The starting design was a 78-residue minibinder set against bacterial NADH-quinone oxidoreductase subunit C.

Target sequence: MPEHSADPAPSGDQLLDSILQSVPSAETVRSLGDEVVRVSASDLIGLVEEARNGGFEMCVDITVADYLGIRTDHRFEVVINLLSLQHNRRLRLLVPVGEDDPEVPSLVGIYPGANLMEREAYDMFGIRFAGHPDLTRILMPDDWVGHPLRRDFEVGSVPVQFKASPQVS

Starting binder sequence: MRRYRIYVIEVDGGYLWPVNPYEEGEDGERPVRELDPHDIELLKRPDARAYLMTLWLDEEGRSHREMEEVSPEEVLRQ

Predicted starting complex, target first:
Amino acid sequence: MPEHSADPAPSGDQLLDSILQSVPSAETVRSLGDEVVRVSASDLIGLVEEARNGGFEMCVDITVADYLGIRTDHRFEVVINLLSLQHNRRLRLLVPVGEDDPEVPSLVGIYPGANLMEREAYDMFGIRFAGHPDLTRILMPDDWVGHPLRRDFEVGSVPVQFKASPQVS
Amino acid sequence: MRRYRIYVIEVDGGYLWPVNPYEEGEDGERPVRELDPHDIELLKRPDARAYLMTLWLDEEGRSHREMEEVSPEEVLRQ
Repeated sequence: MPEHSADPAPSGDQLLDSILQSVPSAETVRSLGDEVVRVSASDLIGLVEEARNGGFEMCVDITVADYLGIRTDHRFEVVINLLSLQHNRRLRLLVPVGEDDPEVPSLVGIYPGANLMEREAYDMFGIRFAGHPDLTRILMPDDWVGHPLRRDFEVGSVPVQFKASPQVS
Repeated sequence: MRRYRIYVIEVDGGYLWPVNPYEEGEDGERPVRELDPHDIELLKRPDARAYLMTLWLDEEGRSHREMEEVSPEEVLRQ
């Protein structure tokens, strides 16, 4: 019998370590059920390329967390969920973005399936994706004003300080 | 007046995913398209909360948003 076939490797940990070793701003954050990494916008493309080469062949979701009234260091995080069917693994990337001209690089050049999800995130939260081929609204009409999932949305003119996660009784 | 209704999934204490976009028109609502497998997976999480977000423009062109919590089961029955 082959000697290596009997040893379970912590391949999930080794896989993530190999992806992250060349990405200086990457910080492992663990959450229940998911592997989570926080990474700067400037290092995002490099990390995503390493993740794809490491077997994370799908980008399954992109969304945004709006921390208005909750955090003071950055208003937004872009949330990117990658999937490896090969390894049966998920990887979540958190990309901090400030309120002034919020922007991250587009992933469409790496994951073509990111196209519509980036348009949804732009439409709903107002995050720009630099290099996206057609970053226009997809859920709201073209002439809609404002970004409906921002915490301060509700007035069609001036942002109103909204609070709170929807906590409906 | 045009109203837009979008279901929104909340997991992990604040991450929001819009799903099932549709537009309410003169002939009623657009047919709701099937949820994709990832939306279904999110809705089945024990921490999942779901909302119906309704958006419209008033007569003066100002945008409005209402959020009504709905059960994840209601969204899954789309």

The binder's second strand, including Tyr15, Leu16 and Trp17, lay along the target strand bearing Asp61, Thr63 and Ala65. Binder Tyr4, Met53, Leu55 and Leu57 covered a largely hydrophobic patch around target Met140, Trp144 and Pro148, while binder Asp12 and Glu41 formed salt bridges with target Arg92 and Arg90, respectively. All structures and outcomes here were computed, not measured in an assay.

Each candidate was built from, and compared with, the best design so far, called the baseline.

## Candidate 1: positions 15 and 69

After tyrosine 15 to phenylalanine and glutamate 69 to serine, predicted binding was greatly reduced. Binder Tyr15 had rested against target Ala65, Val79 and Arg92; phenylalanine kept only Ala65. The binder shifted, and its Leu16 lost a backbone hydrogen bond to target Thr63. Position 69 made no lasting contact, so the missing hydroxyl was the likelier cause, though it was not tested alone.

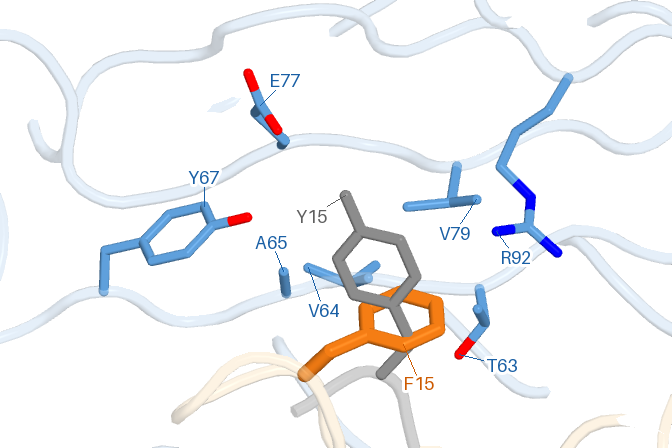
Tyrosine 15 (gray) to phenylalanine (orange), with target residues in blue, including Ala65, Val79 and Arg92. The close-ups each come from a single predicted structure, whose polar contacts are dashed; the text counts only contacts that most of the models share.

## Candidate 2: positions 4, 55 and 69

Next came tyrosine 4 to asparagine, leucine 55 to phenylalanine and glutamate 69 to leucine, and the prediction was much weaker binding. Binder Asn4 lost the tyrosine's contacts with target Met140, Pro141 and Trp144, while binder Phe55 lost target Pro148 and Phe153. Position 69 stayed off the interface. A small polar residue and a bulkier ring may both have fitted this hydrophobic patch poorly.

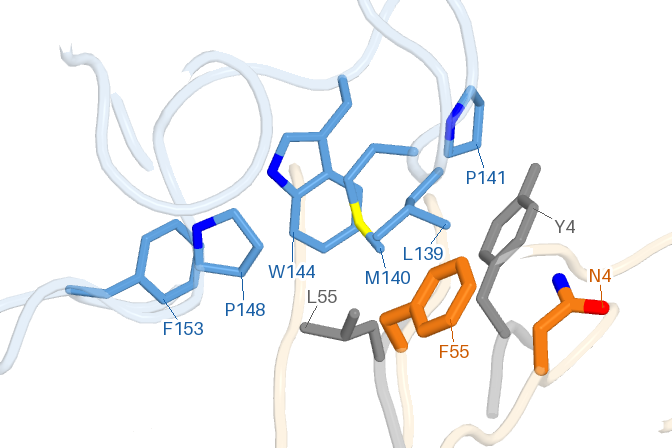
Leucine 55 to phenylalanine and tyrosine 4 to asparagine, near target Met140, Pro141 and Trp144.

## Candidate 3: positions 10 and 65

With glutamate 10 to leucine and arginine 65 to alanine, the binder was expected to grip far more loosely than the baseline. Binder Arg65 had hydrogen-bonded to the backbone of target Pro148 and Arg150. Alanine still touched target Phe153 but could not supply those bonds, and the binder moved. Since position 10 had no stable contact, Arg65 was probably an anchor.

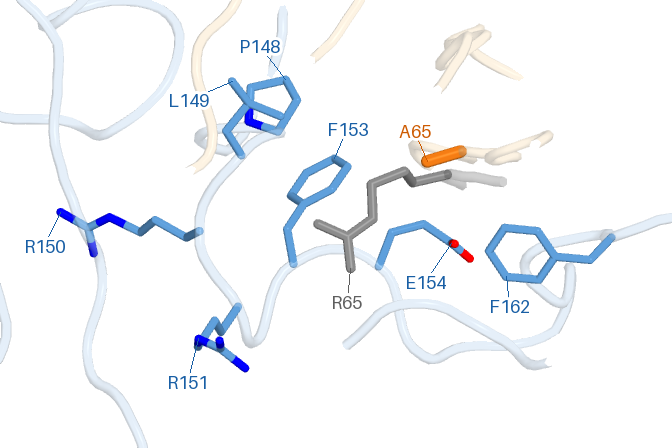
Arginine 65 to alanine, beside target Pro148, Arg150 and Phe153.

## Candidate 4: positions 63 and 65

The model indicated that serine 63 to aspartate with arginine 65 to valine severely weakened the interface. Binder Ser63 had lain against target Trp144 and Phe153. The variant could not be placed reliably, so its contacts were unknown. Losing the arginine's hydrogen bonds again, or bringing a charge against aromatic rings, could have contributed.

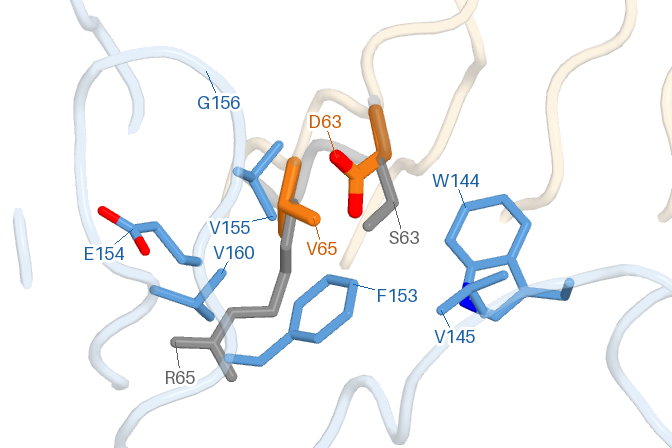
Arginine 65 to valine and serine 63 to aspartate, with target Trp144, Phe153 and Glu154.

## Candidate 5: positions 17 and 32

Under tryptophan 17 to lysine and valine 32 to leucine, computed binding was better. Binder Lys17 kept the tryptophan's packing against target Asp61 and Thr63 and added a salt bridge to Asp61. Position 32 had no persistent contact before or after, so the new charge pair was the likelier source of the gain, although the binder also shifted. Both substitutions entered the baseline.

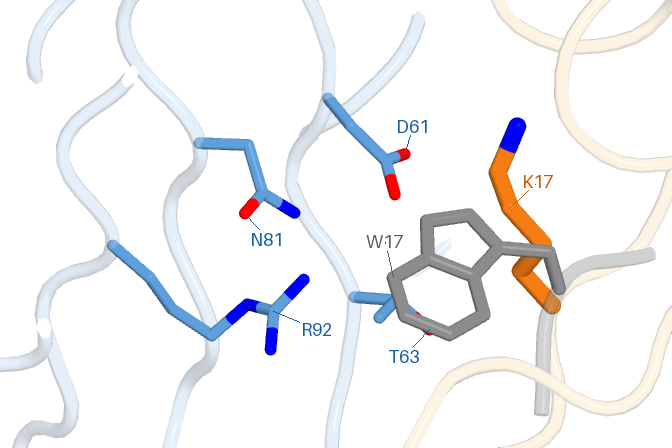
Tryptophan 17 to lysine, beside target Asp61 and Thr63.

## Candidate 6: positions 12, 21 and 63

After aspartate 12 to glutamate, proline 21 to valine and serine 63 to glutamine, predicted binding improved. The longer binder Glu12 kept the salt bridge to target Arg92 while avoiding the like charge of target Asp34. Binder Val21 touched target Leu139, as proline had. Binder Gln63 exchanged target Phe153 for Val145, hydrogen-bonding to its backbone.

As the binder resettled, its Tyr4 and Ile6 lost packing, but its Leu16 gained a main-chain hydrogen bond with target Val64. No single substitution could be credited, and all three were carried forward.

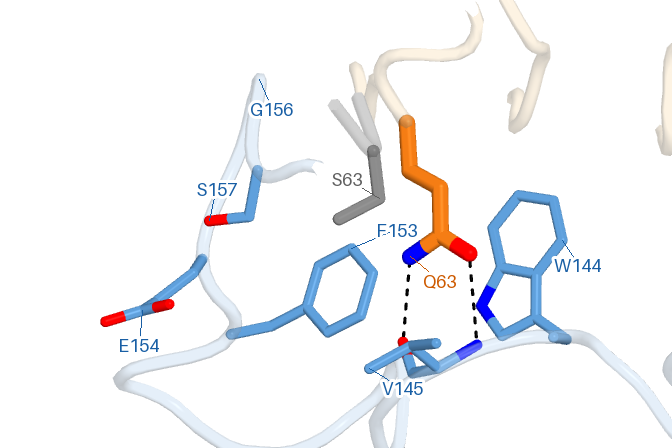
Serine 63 to glutamine, near target Trp144, Val145 and Phe153.

## Candidate 7: position 12

For glutamate 12 to serine, the prediction was essentially no change in binding. Serine gave up the salt bridge to target Arg92 and found no regular partner. That bridge apparently contributed little, as often happens when water competes for charged groups. The baseline kept Glu12.

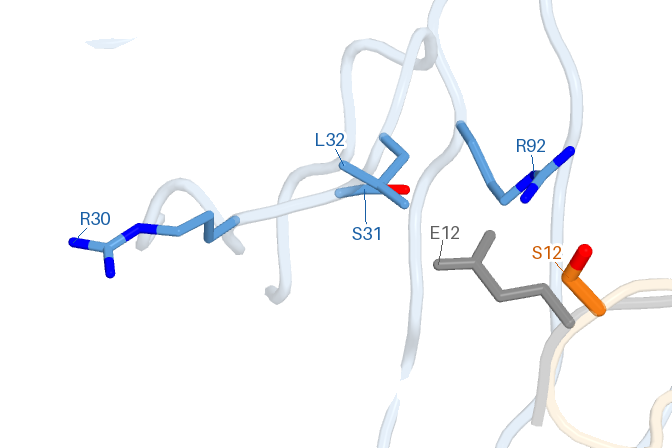
Glutamate 12 to serine, near target Ser31 and Arg92.

## Candidate 8: positions 12, 38 and 63

Once glutamate 12 to aspartate, histidine 38 to leucine and glutamine 63 to proline were made, the modelled grip was looser than the baseline's. Binder Asp12 lost target Arg92 and sat near the negative Asp34. Binder Leu38 kept target Asp61 but lost Val60. Binder Pro63 traded the hydrogen bond to target Val145 for one with Gly156. Any of the three could have been responsible.

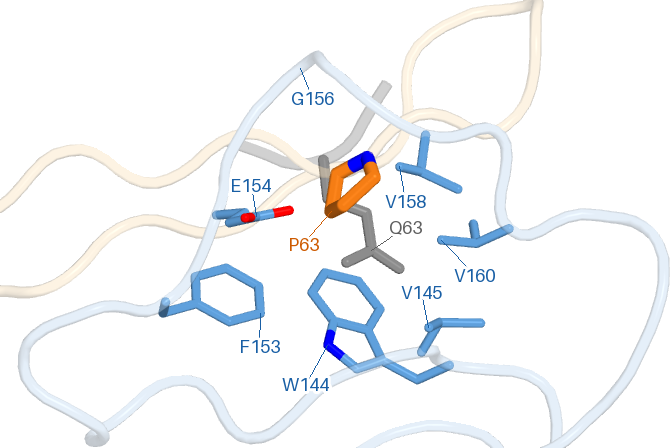
Glutamine 63 to proline, with target Trp144, Val145, Phe153 and Gly156.

## Candidate 9: positions 17, 60 and 63

Lysine 17 to methionine, glutamate 60 to isoleucine and glutamine 63 to arginine greatly weakened the modelled interface. No dependable placement emerged, so new contacts could not explain the result. Methionine could not have kept the salt bridge to target Asp61, making it a suspect; binder Glu60 had held no steady contact to lose.

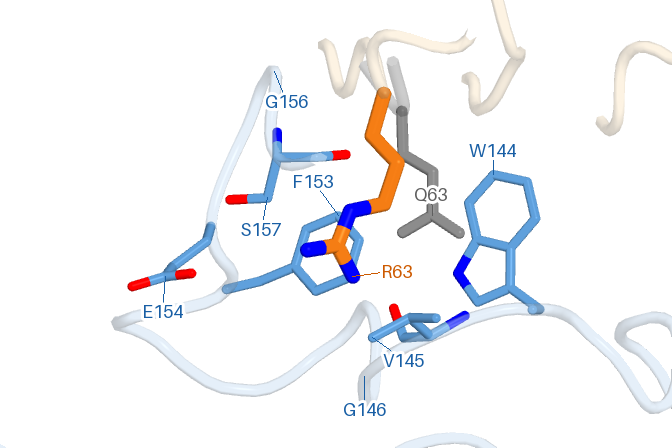
Glutamine 63 to arginine, overlaid on the baseline's pose, near target Trp144, Val145 and Glu154.

## Candidate 10: position 55

Under leucine 55 to threonine, predicted binding was worse. Threonine still met target Met140 and Trp144 but no longer reached Pro148. Binder Tyr4 and Tyr15 each gained a contact, while binder Leu16 lost one. The patch seemed to prefer leucine's longer, nonpolar side chain.

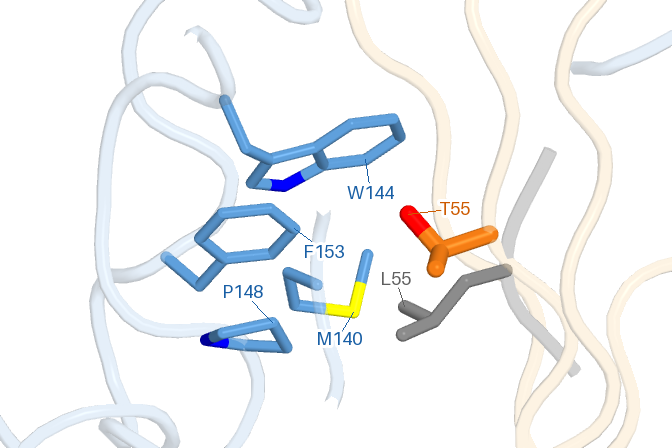
Leucine 55 to threonine, among target Met140, Trp144 and Pro148.

## Candidate 11: positions 12 and 17

After glutamate 12 to aspartate and lysine 17 to methionine, computed binding fell sharply. Binder Met17 preserved the packing against target Asp61 and Thr63, without the salt bridge. Binder Asp12 kept target Arg92 but approached Asp34. The main-chain bond to target Val64 disappeared, as did binder Pro18's contacts with target Met124 and Leu139. Lost attraction and added repulsion may together have unsettled the second strand.

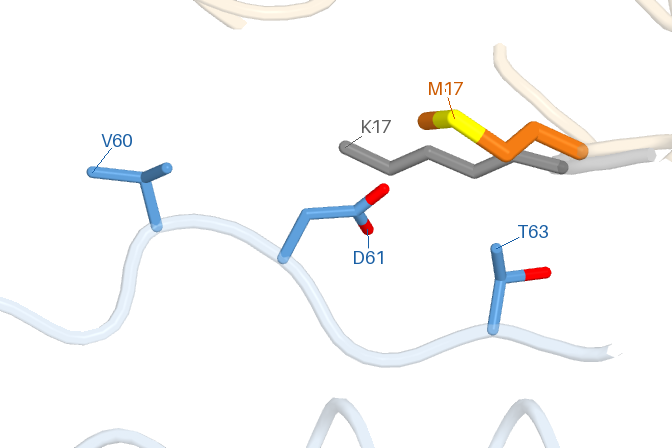
Lysine 17 to methionine, beside target Val60, Asp61 and Thr63.

## Candidate 12: positions 17 and 38

This candidate paired lysine 17 to arginine with histidine 38 to leucine, and the prediction was a large loss of binding. Binder Arg17 retained the salt bridge to target Asp61 but left Thr63, and binder Leu38 again lost target Val60. The main-chain bond to target Val64 also broke. A positive charge at position 17 was thus no guarantee, although the two substitutions' effects could not be separated.

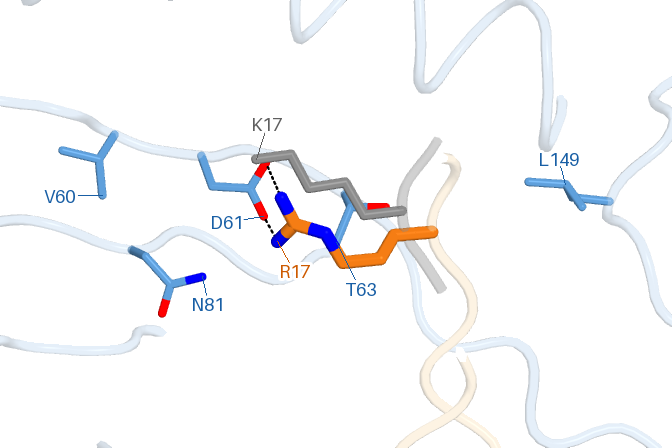
Lysine 17 to arginine, near target Val60, Asp61 and Thr63.

## Candidate 13: positions 16, 62 and 63

With leucine 16 to alanine, arginine 62 to lysine and glutamine 63 to arginine, the binder was expected to grip about as tightly as the baseline. Binder Ala16 kept its bond to target Val64 but lost Thr63 and Leu149. Position 62 only grazed the target either way. Binder Arg63 preserved the hydrogen bond to target Val145 and added a salt bridge to Glu154, so gains may have offset losses. Its tolerance here pointed further toward binder Met17 in candidate 9. The baseline stood.

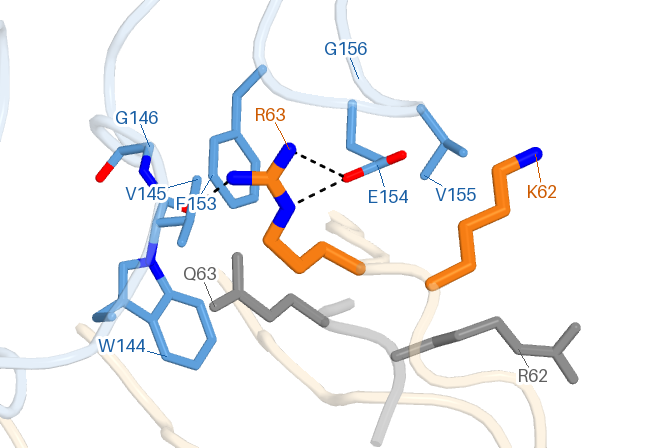
Glutamine 63 to arginine and arginine 62 to lysine, near target Val145, Phe153 and Glu154.

## Candidate 14: position 16

According to the model, leucine 16 to arginine strengthened the interface. The backbone hydrogen bonds to target Thr63 and Val64 remained, but the side chain left target Leu149 and came near the like charge of Arg151. Elsewhere, binder His38 gained packing against target Asn81. These contacts did not readily explain the improvement. Arg16 joined the baseline.

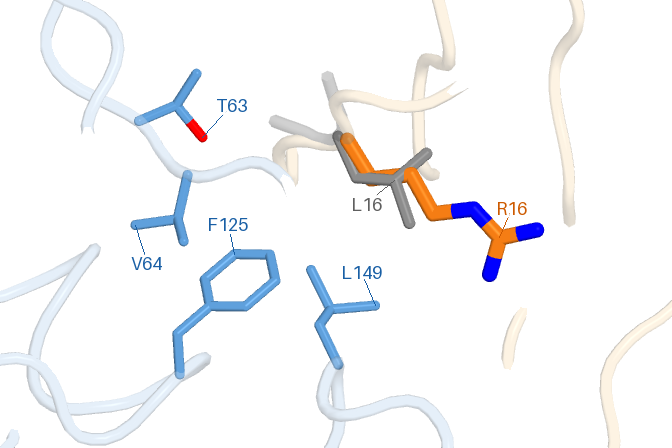
Leucine 16 to arginine, with target Thr63, Val64 and Leu149.

## Candidate 15: position 38

Under histidine 38 to phenylalanine, predicted binding was largely unaffected. Phenylalanine lost the hydrogen bond to target Asp61 but still lay against Val60, Asp61 and Asn81, suggesting that a ring's packing mattered more than that bond. His38 was retained.

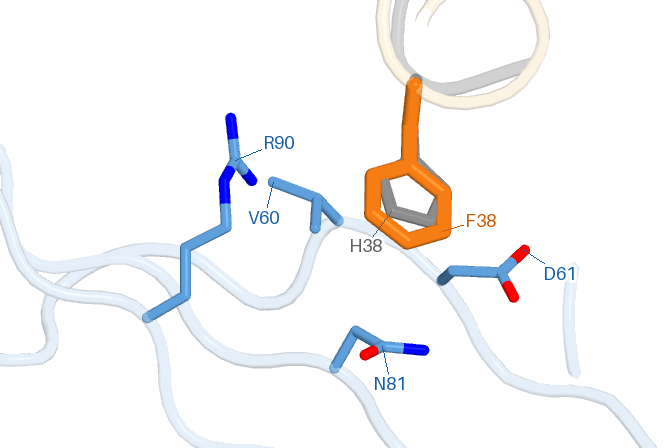
Histidine 38 to phenylalanine, beside target Val60, Asp61 and Asn81.

## The final design and its lessons

Candidate 14 was the best overall, with far better predicted binding than the start. It carried the new residues Glu12, Arg16, Lys17, Val21, Leu32 and Gln63.

Final binder sequence: MRRYRIYVIEVEGGYRKPVNVYEEGEDGERPLRELDPHDIELLKRPDARAYLMTLWLDEEGRQHREMEEVSPEEVLRQ

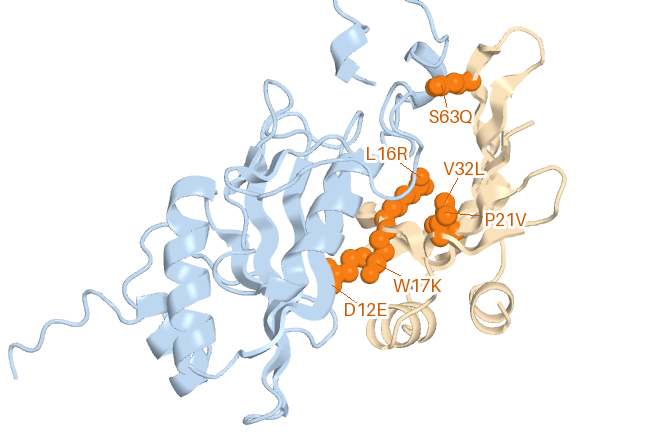
The final complex, with the target pale blue, the binder pale orange and side chains that differ from the start as orange spheres.

The predictions favored a binder strand hydrogen-bonded to target Thr63 and Val64, carrying tyrosine at 15, arginine at 16 and, at 17, a lysine paired with target Asp61. Over target Met140, Trp144 and Pro148 they favored well-fitted hydrophobic packing, most clearly from binder Leu55 and probably from Tyr4. Binder positions 63 and 65 appeared to suit long hydrogen-bond donors that reached the target's loop backbone: glutamine or perhaps arginine at 63, and arginine at 65. Position 38 accepted histidine or phenylalanine, and position 12 glutamate or serine.

The clearest substitution to avoid was threonine at binder position 55. Evidence from combined substitutions also argued against removing Tyr4, Tyr15 or Arg65, replacing Lys17 with methionine or arginine, putting leucine at 38, and returning to aspartate at 12 beside target Asp34.